A binder for this site on the DUF465 domain-containing protein had to cover a largely helical surface of mixed chemistry. Small and nonpolar side chains such as Ala35, Val39 and Leu61 lay among the acids Glu34, Glu38 and Glu64, while Asp26, Lys31 and Lys78 offered charges of both signs. The problem was to bury the greasy parts without leaving a charged group cut off from both water and a partner.

Target sequence: MSHTPHELAADFPEYAEKIQALKLSDAHFAKLSEAYHEVNRQVHRAETDVEPTGDAEIEALRRERVRLKDELFAILSK

Starting antibody Fv: VH: EVKLLESGGGLVQPGGSQKLSCAASGFTLLEHWMSWVRQAPGKGLEWIGEILSIIGLLNYTPSLKDKFIISRDNAKNTLYLQMSKVRSEDTALYYCAREERGKLDYWGQGTTLTVSS VL: DIVMTQAAFSNPVTLGTSASISCRSSKSLLGSDGLTDLYWYLQKPGQSPQLLIYQLSNRFSGVPDRFSSSGSGTDFTLRISRVEAEDVGVYYCAQLYNTPYTFGGGTKLEIK

Predicted complex (target, then binder):
């Protein structure tokens, strides 16, 4: 099974149950979680050269990934 | 200074298509959710949908999902709303709005779409 | 969908007195992050909506302190002390808790 780096549960294994519960019960968390998954997918595609992507765009995607991860952690750690 | 300017409205025949634009200045669309909101004459505000500009992730009002397509061109710092099969109830003032830290803080002045009968 | 309910009109007010505008949501707007995603907008005649209050009680930049907002998870009130002529318009409450985002029908504030 291929490992998908930067999956939310893989990044926060101690919160795996809370992540699943919040995805079902908190629409804001669900929206952020979906955005995090999609940004991870696009970074992966850019890094494996599946689609032409400039260095500035890849860097912007990576910054957005960090921002989303931080926002999700702020919710999880409460 | 944050500014949003909608354009592309006007008179459209029923069943037709139209594409509205929203030019942003004073900030980059790239790291923002952007929304389209409409207001029929004499009516309140109706949220159409949003896009997270960097990745193209979309959310729509479910009843409007088949009528509207939200897109953007990050290089032009421009948001778009494409509509199809327009009807008289689509006559409205169409706004774009920026989301910043969980709020729709700046709105454009709107562009009017009028569907002839 | 979360329904936001407002009365269409407030009682006309005398300049310099206070006004209150009520809003109710069909579902609690209190998120797991402790924030209540309730918003107030003013649409002055002929203008686009402008943000007044975000996340229940925070005034947006440039909004006078005579505007305030409070409430529970489902019942909300915007208060305007010392009403001025420039306050005339339609006040919308909105929720940005869950998509689709929804607005109340608007409450028109009128001066006597």
């Amino acid at each position: 099974m291929s490992h998908t780096p930067h999956e939310l549960a893989a990044d926060f294994p101690e919160y795996a149950e809370k992540i699943q519960a919040l995805k079902l019960s908190d629409a804001h968390f669900a929206k952020l979680s979906e955005a995090y998954h999609e940004v991870n997918r696009q970074v992966h595609r850019a890094e494996t050269d599946v689609e032409p992507t400039g260095d500035a765009e890849i860097e912007a995607l990576r910054r957005e990934r960090v921002r989303l991860k931080d926002e999700l952690f702020a919710i999880l750690s409460k | 200074e944050v500014k949003l300017l909608e354009s592309g409205g006007g008179l459209v025949q029923p069943g037709g298509s139209q594409k509205l634009s929203c030019a942003a200045s004073g900030f980059t669309l790239l790291e923002h959710w952007m929304s389209w909101v409409r207001q029929a004459p004499g009516k309140g505000l109706e949220w159409i949908g949003e896009i997270l500009s960097i990745i193209g992730l979309l959310n729509y009002t479910p009843s409007l999902k088949d009528k509207f397509i939200i897109s953007r061109d990050n290089a032009k710092n421009t948001l778009y709303l494409q509509m199809s099969k327009v009807r008289s109830e689509d006559t409205a003032l169409y706004y774009c709005a920026r989301e910043e830290r969980g709020k729709l803080d700046y709105w454009g002045q709107g562009t009017t779409l009028t569907v002839s009968s | 969908d979360i329904v936001m309910t407002q009365a269409a009109f407030s009682n006309p007010v005398t300049l310099g007195t206070s006004a209150s505008i009520s809003c109710r949501s069909s579902k609690s707007l209190l998120g797991s992050d402790g924030l209540t995603d309730l918003y107030w907008y003013l649409q002055k005649p002929g203008q686009s909506p402008q943000l007044l209050i975000y996340q229940l009680s925070n005034r947006f930049s440039g909004v006078p302190d005579r505007f305030s907002s409070s409430g529970s998870g489902t019942d909300f009130t915007l208060r305007i002390s010392r009403v001025e002529a420039e306050d005339v318009g339609v006040y919308y409450c909105a929720q940005l808790y869950n998509t689709p985002y929804t607005f109340g029908g608007g409450t028109k504030l009128e001066i006597k």

All structures and outcomes here were computed, so every statement about binding is a prediction and none is a measurement. Binder residues carry the label VH or VL and are numbered sequentially along each chain, without an antibody numbering scheme. Each design was compared with the baseline, the best design up to that point.

In the starting model, VH Ile54, Ile55 and Leu57 of CDR-H2 lay against the target's helices. VH Trp33, Glu50 and Glu99, together with VL Tyr101, surrounded target Lys31, and CDR-L1 reached target Asp26 and Lys78.

## Design 1: VL Asn98

With VL Asn98 changed to Asp, the binder was predicted to bind the target better. This CDR-L3 residue rested against target Ala27 both before and after. Asp has nearly the shape of Asn but adds a negative charge, so the gain may have been electrostatic, although no new contact appeared to account for it. The change entered the baseline.

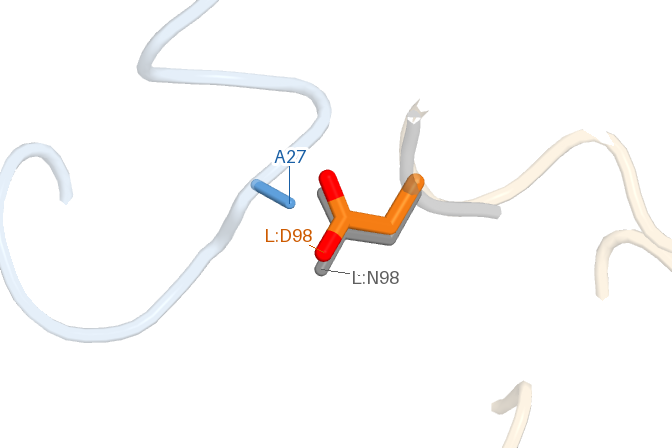
VL Asn98 to Asp beside target Ala27, with the old side chain in gray, the new one in orange and target residues in blue. These views use one predicted model apiece and draw its polar contacts as dashes; some don't hold up in repeat predictions, and the text doesn't count them.

## Design 2: VH Leu57

VH Leu57 to Ile greatly weakened predicted binding. Leu had packed against target Glu34 and Ala35. Ile kept those neighbors and reached Glu38 too, but the backbone hydrogen bond between VH Ile55 and target Gln42 disappeared. Ile branches closer to the backbone than Leu, which may have shifted CDR-H2 enough to cost that bond. Leu was retained.

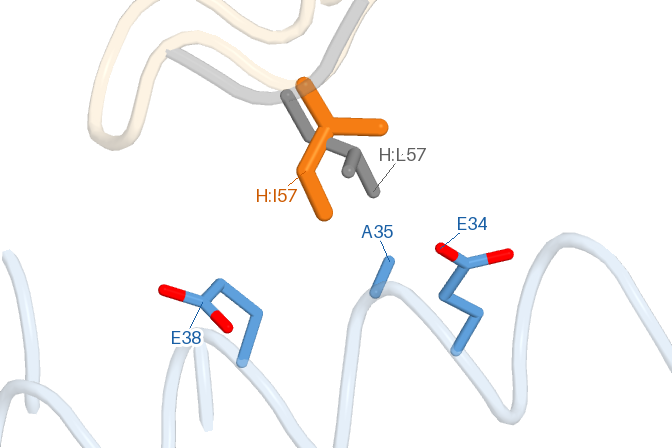
VH Leu57 to Ile, with target Glu34, Ala35 and Glu38.

## Design 3: VH Leu57

The VH Leu57 to Ala change seemed to hurt badly in the prediction, and the complex could no longer be modelled with confidence. A methyl group probably could not cover target Ala35 and the carbon stem of Glu34 as Leu had. Together with the Ile result, this suggested that both reach and shape mattered here. The baseline stood.

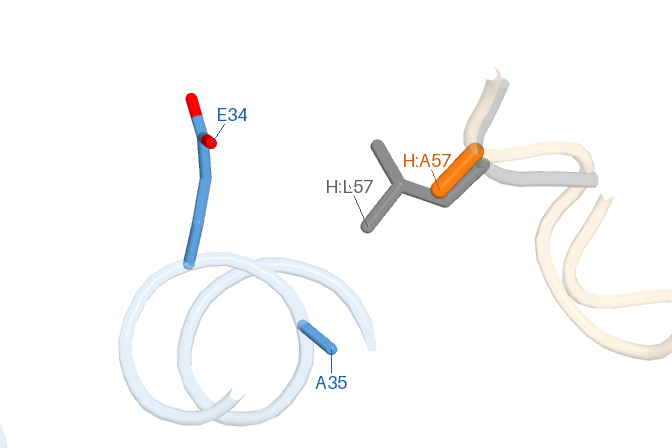
VH Leu57 to Ala, with target Glu34 and Ala35.

## Design 4: VH Ile54 and VL Ser32

Given VH Ile54 to Glu and VL Ser32 to Asp, the binder was expected to bind far worse. No reliable arrangement of the complex emerged. VH Ile54 had covered target Ala60, Leu61 and Glu64, and VL Ser32 had hydrogen-bonded to target Asp26. Each change therefore put an acid near a target acid, making repulsion plausible at either site. Their effects could not be separated, and both were dropped.

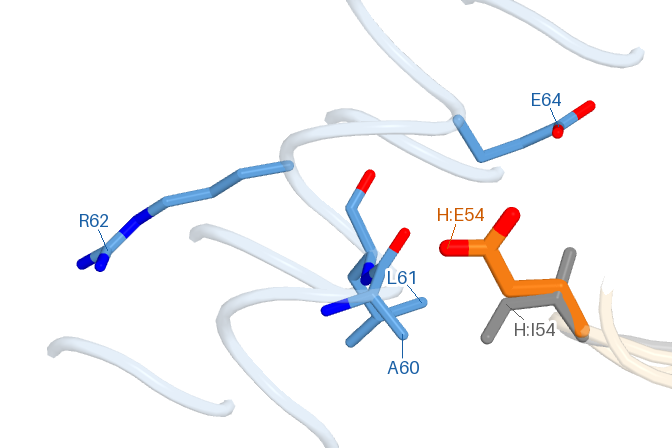
VH Ile54 to Glu, laid onto the earlier design's pose, with target Ala60, Leu61, Arg62 and Glu64.

## Design 5: VL Ser32 and Tyr101

VL Ser32 to Asn, combined with VL Tyr101 to Trp, sharply reduced predicted binding. Asn lay against target Leu22 and lacked the hydrogen bonding that Ser had with Asp26. Trp only grazed target Lys31, to which Tyr had been hydrogen-bonded. Trp has no hydroxyl to accept a bond from lysine, so the aromatic swap was less conservative than it looked. Either loss could have mattered, and neither change was kept.

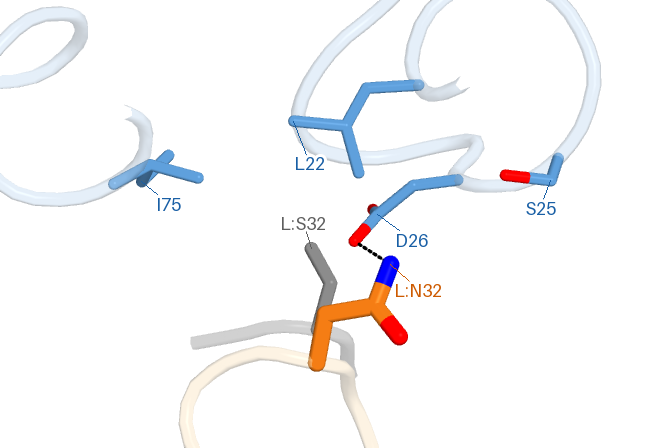
VL Ser32 to Asn, with target Leu22, Ser25, Asp26 and Ile75.

## Design 6: VH Glu31

The VH Glu31 to Asn change appeared to help, by the prediction. In CDR-H1, Glu had only brushed target Arg67, and Asn made no lasting contact with the target. The contacts did not explain the gain, though they suggested that the acid had never been a firm partner for the arginine. Asn joined the baseline.

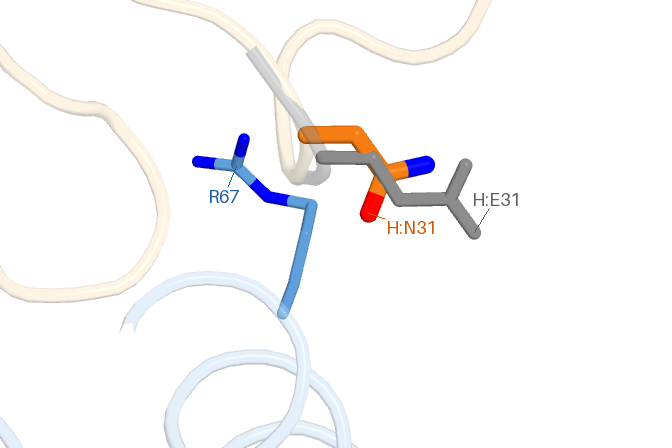
VH Glu31 to Asn, with target Arg67.

## Design 7: VH Leu30

When VH Leu30 was changed to Met, the binder was predicted to bind worse. Leu had been at the fringe of target Ala60, whereas Met settled against it. Closer contact was thus no guarantee of improvement. The flexible Met side chain may have cost more to hold still than it earned against a small alanine. Leu stayed.

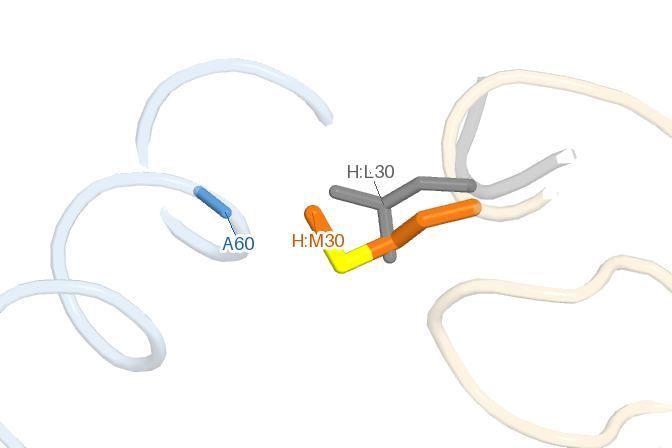
VH Leu30 to Met, with target Ala60.

## Design 8: VL Ser32 and Tyr101

VL Ser32 to Arg with VL Tyr101 to Val weakened computed binding severely and left the placement of the binder uncertain. Arg might look like a natural partner for target Asp26, but it is much longer than the Ser that had sat directly against that residue. Val, meanwhile, could not replace the hydrogen bond from Tyr to target Lys31. The pair was discarded without showing which change mattered more.

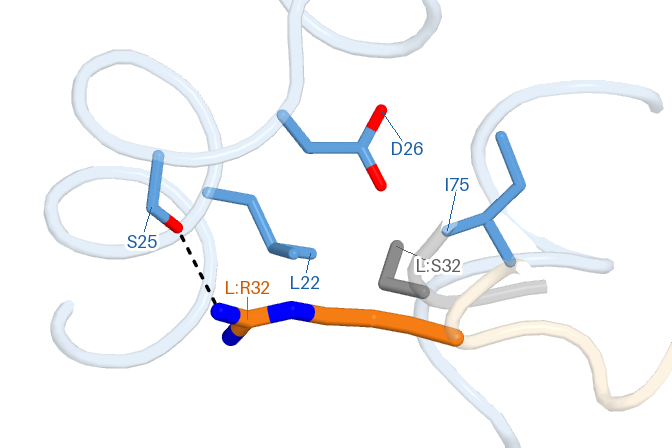
VL Ser32 to Arg, with target Leu22, Ser25, Asp26 and Ile75.

## Design 9: VL Gly31 and Ser32

Changing VL Gly31 to Asn and VL Ser32 to Ala seemed to help predicted binding. Gly had scarcely reached target Asp26, whereas Asn packed against target His28. Ala gave up the side-chain hydrogen bond of Ser but kept the backbone bond and close contact with Asp26.

The neighbors responded as well. VL Asp33 gained contact with target Ile75 and a salt bridge to Lys78, and VL Tyr97 gained a hydrogen bond to target Asp26, while VH Glu99 lost its salt bridge to target Lys31. The light chain appears to have seated more snugly, though neither change could be credited alone. Both were carried forward.

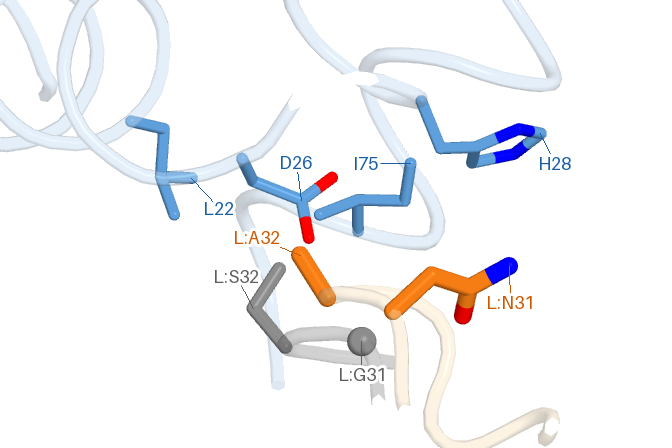
VL Gly31 to Asn and VL Ser32 to Ala, with target Leu22, Asp26, His28 and Ile75.

## Design 10: VH Leu57 and VL Ala32

With VH Leu57 changed to Phe and VL Ala32 to Gly, the binder was likely to bind much worse. Phe touched target Glu34 and Glu38 but left Ala35. Gly kept the backbone bond to target Asp26 without packing against it. VL Tyr97 also came away from Asp26, and VL Asp33 lost its salt bridge to target Lys78. A more flexible CDR-L1, an ill-fitting ring in CDR-H2, or both may have been responsible. The baseline was unchanged.

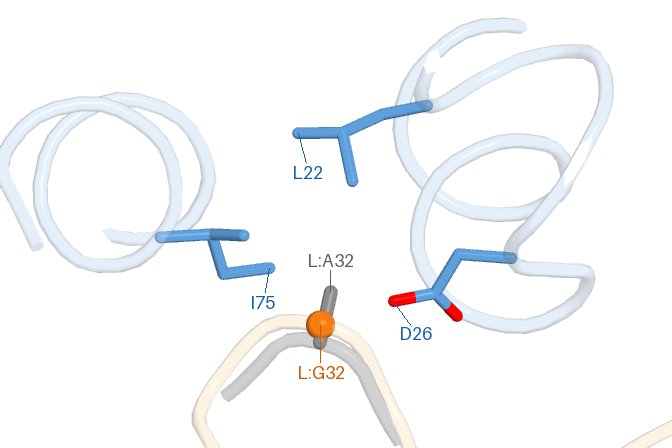
VL Ala32 to Gly, with target Leu22, Asp26 and Ile75.

## Design 11: VL Ala32

VL Ala32 to Arg caused a large drop in predicted binding, and the model gave no trustworthy binding position. This time Arg was tested alone. Ala had fitted closely against target Asp26, with Leu22 and Ile75 nearby, and the likeliest reading was that a long side chain had no room, however suitable its charge. Ala remained.

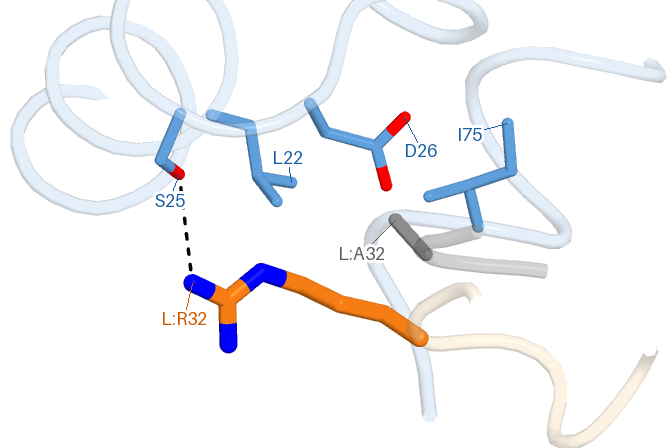
VL Ala32 to Arg, with target Leu22, Ser25, Asp26 and Ile75.

## Design 12: VL Tyr97

The VL Tyr97 to Phe change seemed to hurt in the model. Tyr, in CDR-L3, had packed along target Asp26, Ala27 and His28 while hydrogen-bonding to Asp26 and the backbone of Ala27. Phe made only glancing contact with Ala27 and His28. Since the two differ only by a hydroxyl, that group probably held the ring in place. Tyr was kept.

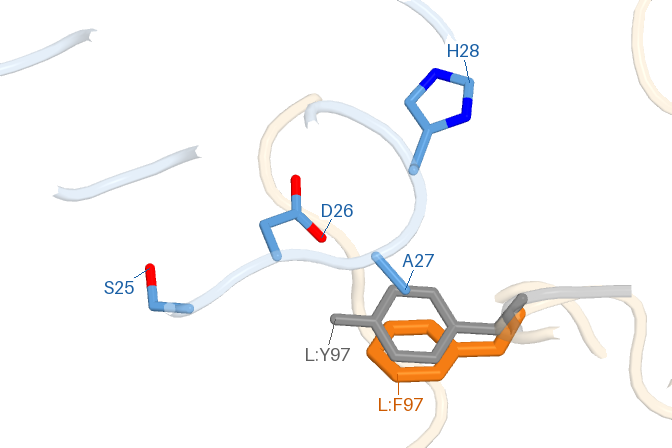
VL Tyr97 to Phe, with target Ser25, Asp26, Ala27 and His28.

## Design 13: VH Ile55 and VL Asp98

Given VH Ile55 to Trp and VL Asp98 to Glu, the binder was predicted to bind far worse. Its position on the target could not be established. Ile had nestled among target Ala35, Glu38, Val39 and Gln42, where a bulky indole may not have fitted. Glu also lengthened the acid beside target Ala27, so crowding was possible in either chain. Neither change was adopted.

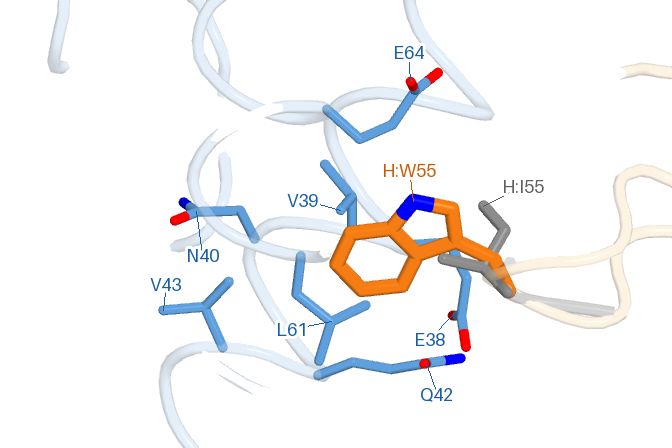
VH Ile55 to Trp, laid onto the earlier design's pose, with target residues including Glu38, Val39, Gln42 and Leu61.

## Design 14: VH Ile55

VH Ile55 to Thr had essentially no effect on predicted binding. Thr lost contact with target Ala35 but still met Glu38, Val39 and Gln42, and the backbone hydrogen bond to Gln42 survived. The salt bridge from VH Glu99 to target Lys31 also returned. Thr branches like Ile, so a compact branched shape may have mattered more than strict hydrophobicity. With no clear gain, the baseline kept Ile.

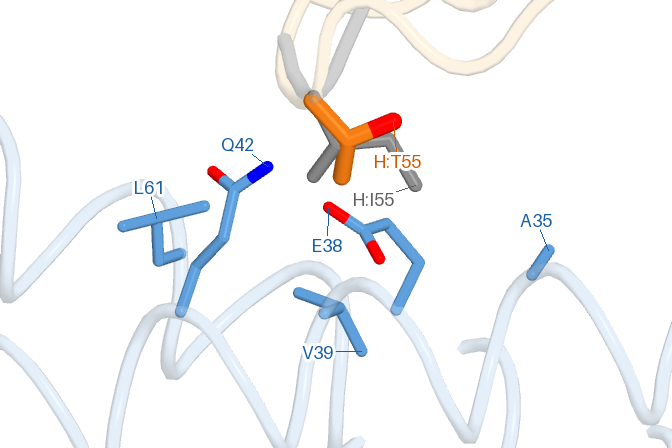
VH Ile55 to Thr, with target Ala35, Glu38, Val39, Gln42 and Leu61.

## Design 15: VL Tyr97

The VL Tyr97 to Trp change appeared to harm predicted binding. Trp lay against target Ala27 alone, without the hydrogen bonds of Tyr or its contact with Asp26 and His28. VH Glu99 regained its salt bridge to target Lys31, but that evidently did not compensate. As with Phe, an aromatic ring without the hydroxyl seemed insufficient, and Tyr stayed.

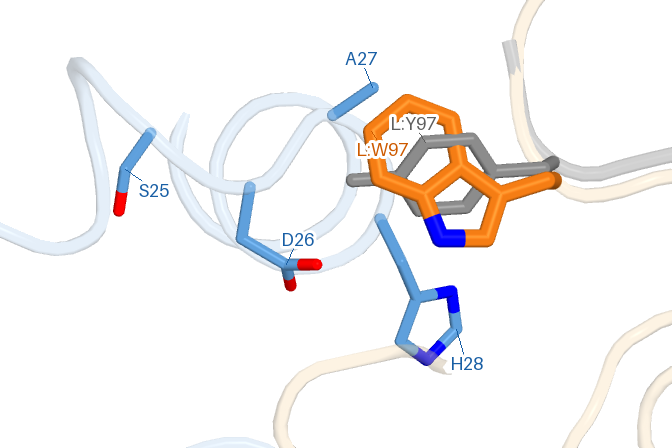
VL Tyr97 to Trp, with target Ser25, Asp26, Ala27 and His28.

## Design 16: VL Asn31

With VL Asn31 changed to Ile, the binder was expected to bind much worse. Ile lay against target Asp26 instead of His28. VL Tyr97 lost its hydrogen bond to Asp26, and VL Asp33 lost both its contact with target Ile75 and its backbone bond to Lys78, although the VH Glu99 salt bridge reappeared. Gly and Asn tolerate backbone turns that Ile resists, so Ile may have distorted CDR-L1. Asn was retained.

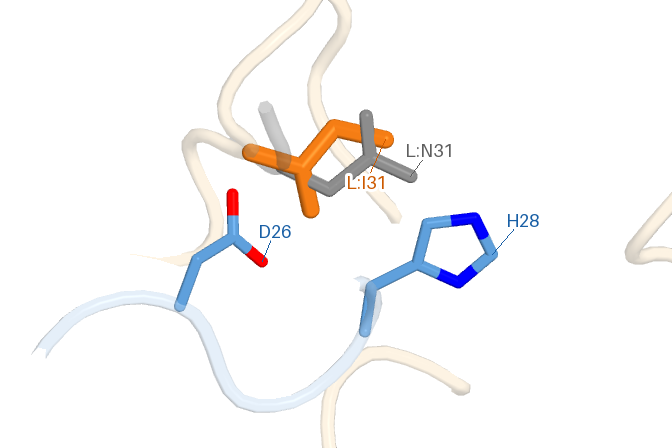
VL Asn31 to Ile, with target Asp26 and His28.

## Design 17: VH Asn31 and Leu57

VH Asn31 to Leu together with VH Leu57 to Pro greatly weakened modelled binding. The new Leu only skimmed target Arg67, and Pro lost the hold on target Glu34 and Ala35. Other residues moved in: VH Trp33 met target Ala35, VH Leu52 met Glu64, and VH Leu58 met Glu34. This suggested that Pro, which constrains the backbone, had reshaped CDR-H2, though its effect was not isolated. Both changes were set aside.

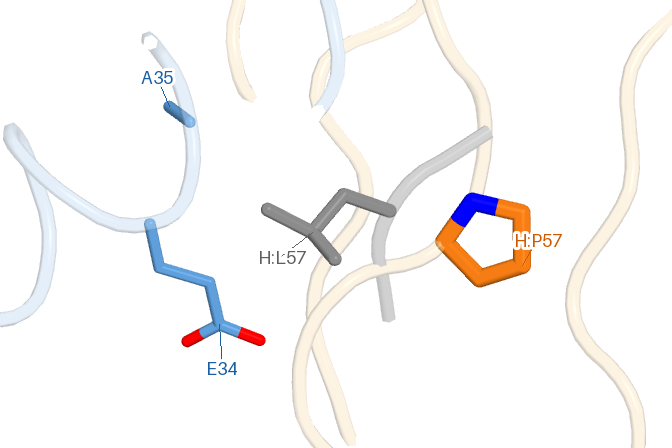
VH Leu57 to Pro, with target Glu34 and Ala35.

## Design 18: VH Leu57 and VL Asp33

Changing VH Leu57 to Phe and VL Asp33 to Ser seemed to hurt predicted binding. Phe reached target Glu38 as well as Glu34 and Ala35. Ser kept the backbone bond to target Lys78 but lost the salt bridge and the contact with Ile75, and both VL Asn31 and VL Tyr97 slipped off target His28. The drop was smaller than when Phe had been paired with VL Gly32, but the cost of Phe alone remained unknown. The baseline held.

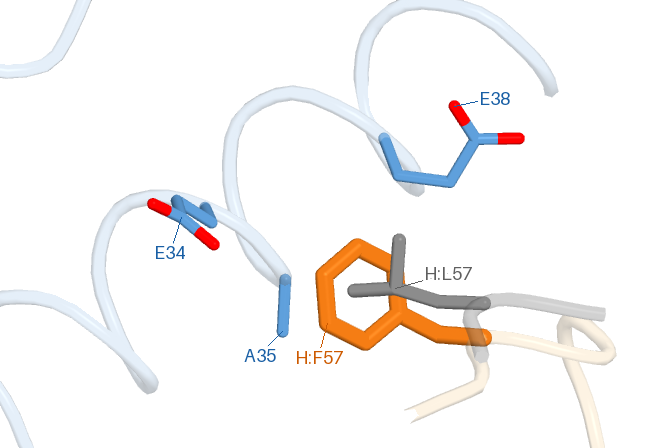
VH Leu57 to Phe, with target Glu34, Ala35 and Glu38.

## What the predictions favored

The best overall was design 9, which carried VH Glu31 to Asn, VL Gly31 to Asn, VL Ser32 to Ala and VL Asn98 to Asp. It was predicted to bind far better than the starting antibody, with a confidently modelled interface.

Final sequence: VH: EVKLLESGGGLVQPGGSQKLSCAASGFTLLNHWMSWVRQAPGKGLEWIGEILSIIGLLNYTPSLKDKFIISRDNAKNTLYLQMSKVRSEDTALYYCAREERGKLDYWGQGTTLTVSS VL: DIVMTQAAFSNPVTLGTSASISCRSSKSLLNADGLTDLYWYLQKPGQSPQLLIYQLSNRFSGVPDRFSSSGSGTDFTLRISRVEAEDVGVYYCAQLYDTPYTFGGGTKLEIK

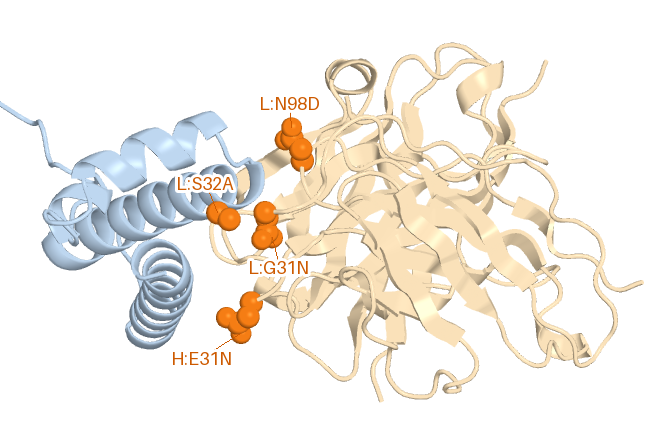
The whole final complex, with the target in pale blue, the binder in pale orange and side chains that differ from the start as orange spheres.

On the heavy chain, the predictions favored moderately sized aliphatic side chains against the target's helices: Leu specifically at VH 57, Ile or Thr at VH 55, and Ile at VH 54, though that position was never varied alone. At the edge, they preferred Leu to Met at VH 30 and Asn to Glu at VH 31. Target Lys31 remained held by VH Trp33, VH Glu50 and VL Tyr101, while the VH Glu99 salt bridge appeared dispensable.

On the light chain, they favored a close fit around target Asp26, Ala27 and His28, with Asn at VL 31, a small Ala at VL 32, the hydroxyl-bearing ring of Tyr at VL 97 and Asp at VL 98. The best design also kept VL Asp33 paired with target Lys78. The predictions argued against bulk at VL 32, Ile at VL 31, replacing either interface tyrosine and, more tentatively, adding acids beside the target's own. Extra contact at one residue was a poor bargain when it came with lost hydrogen bonds nearby.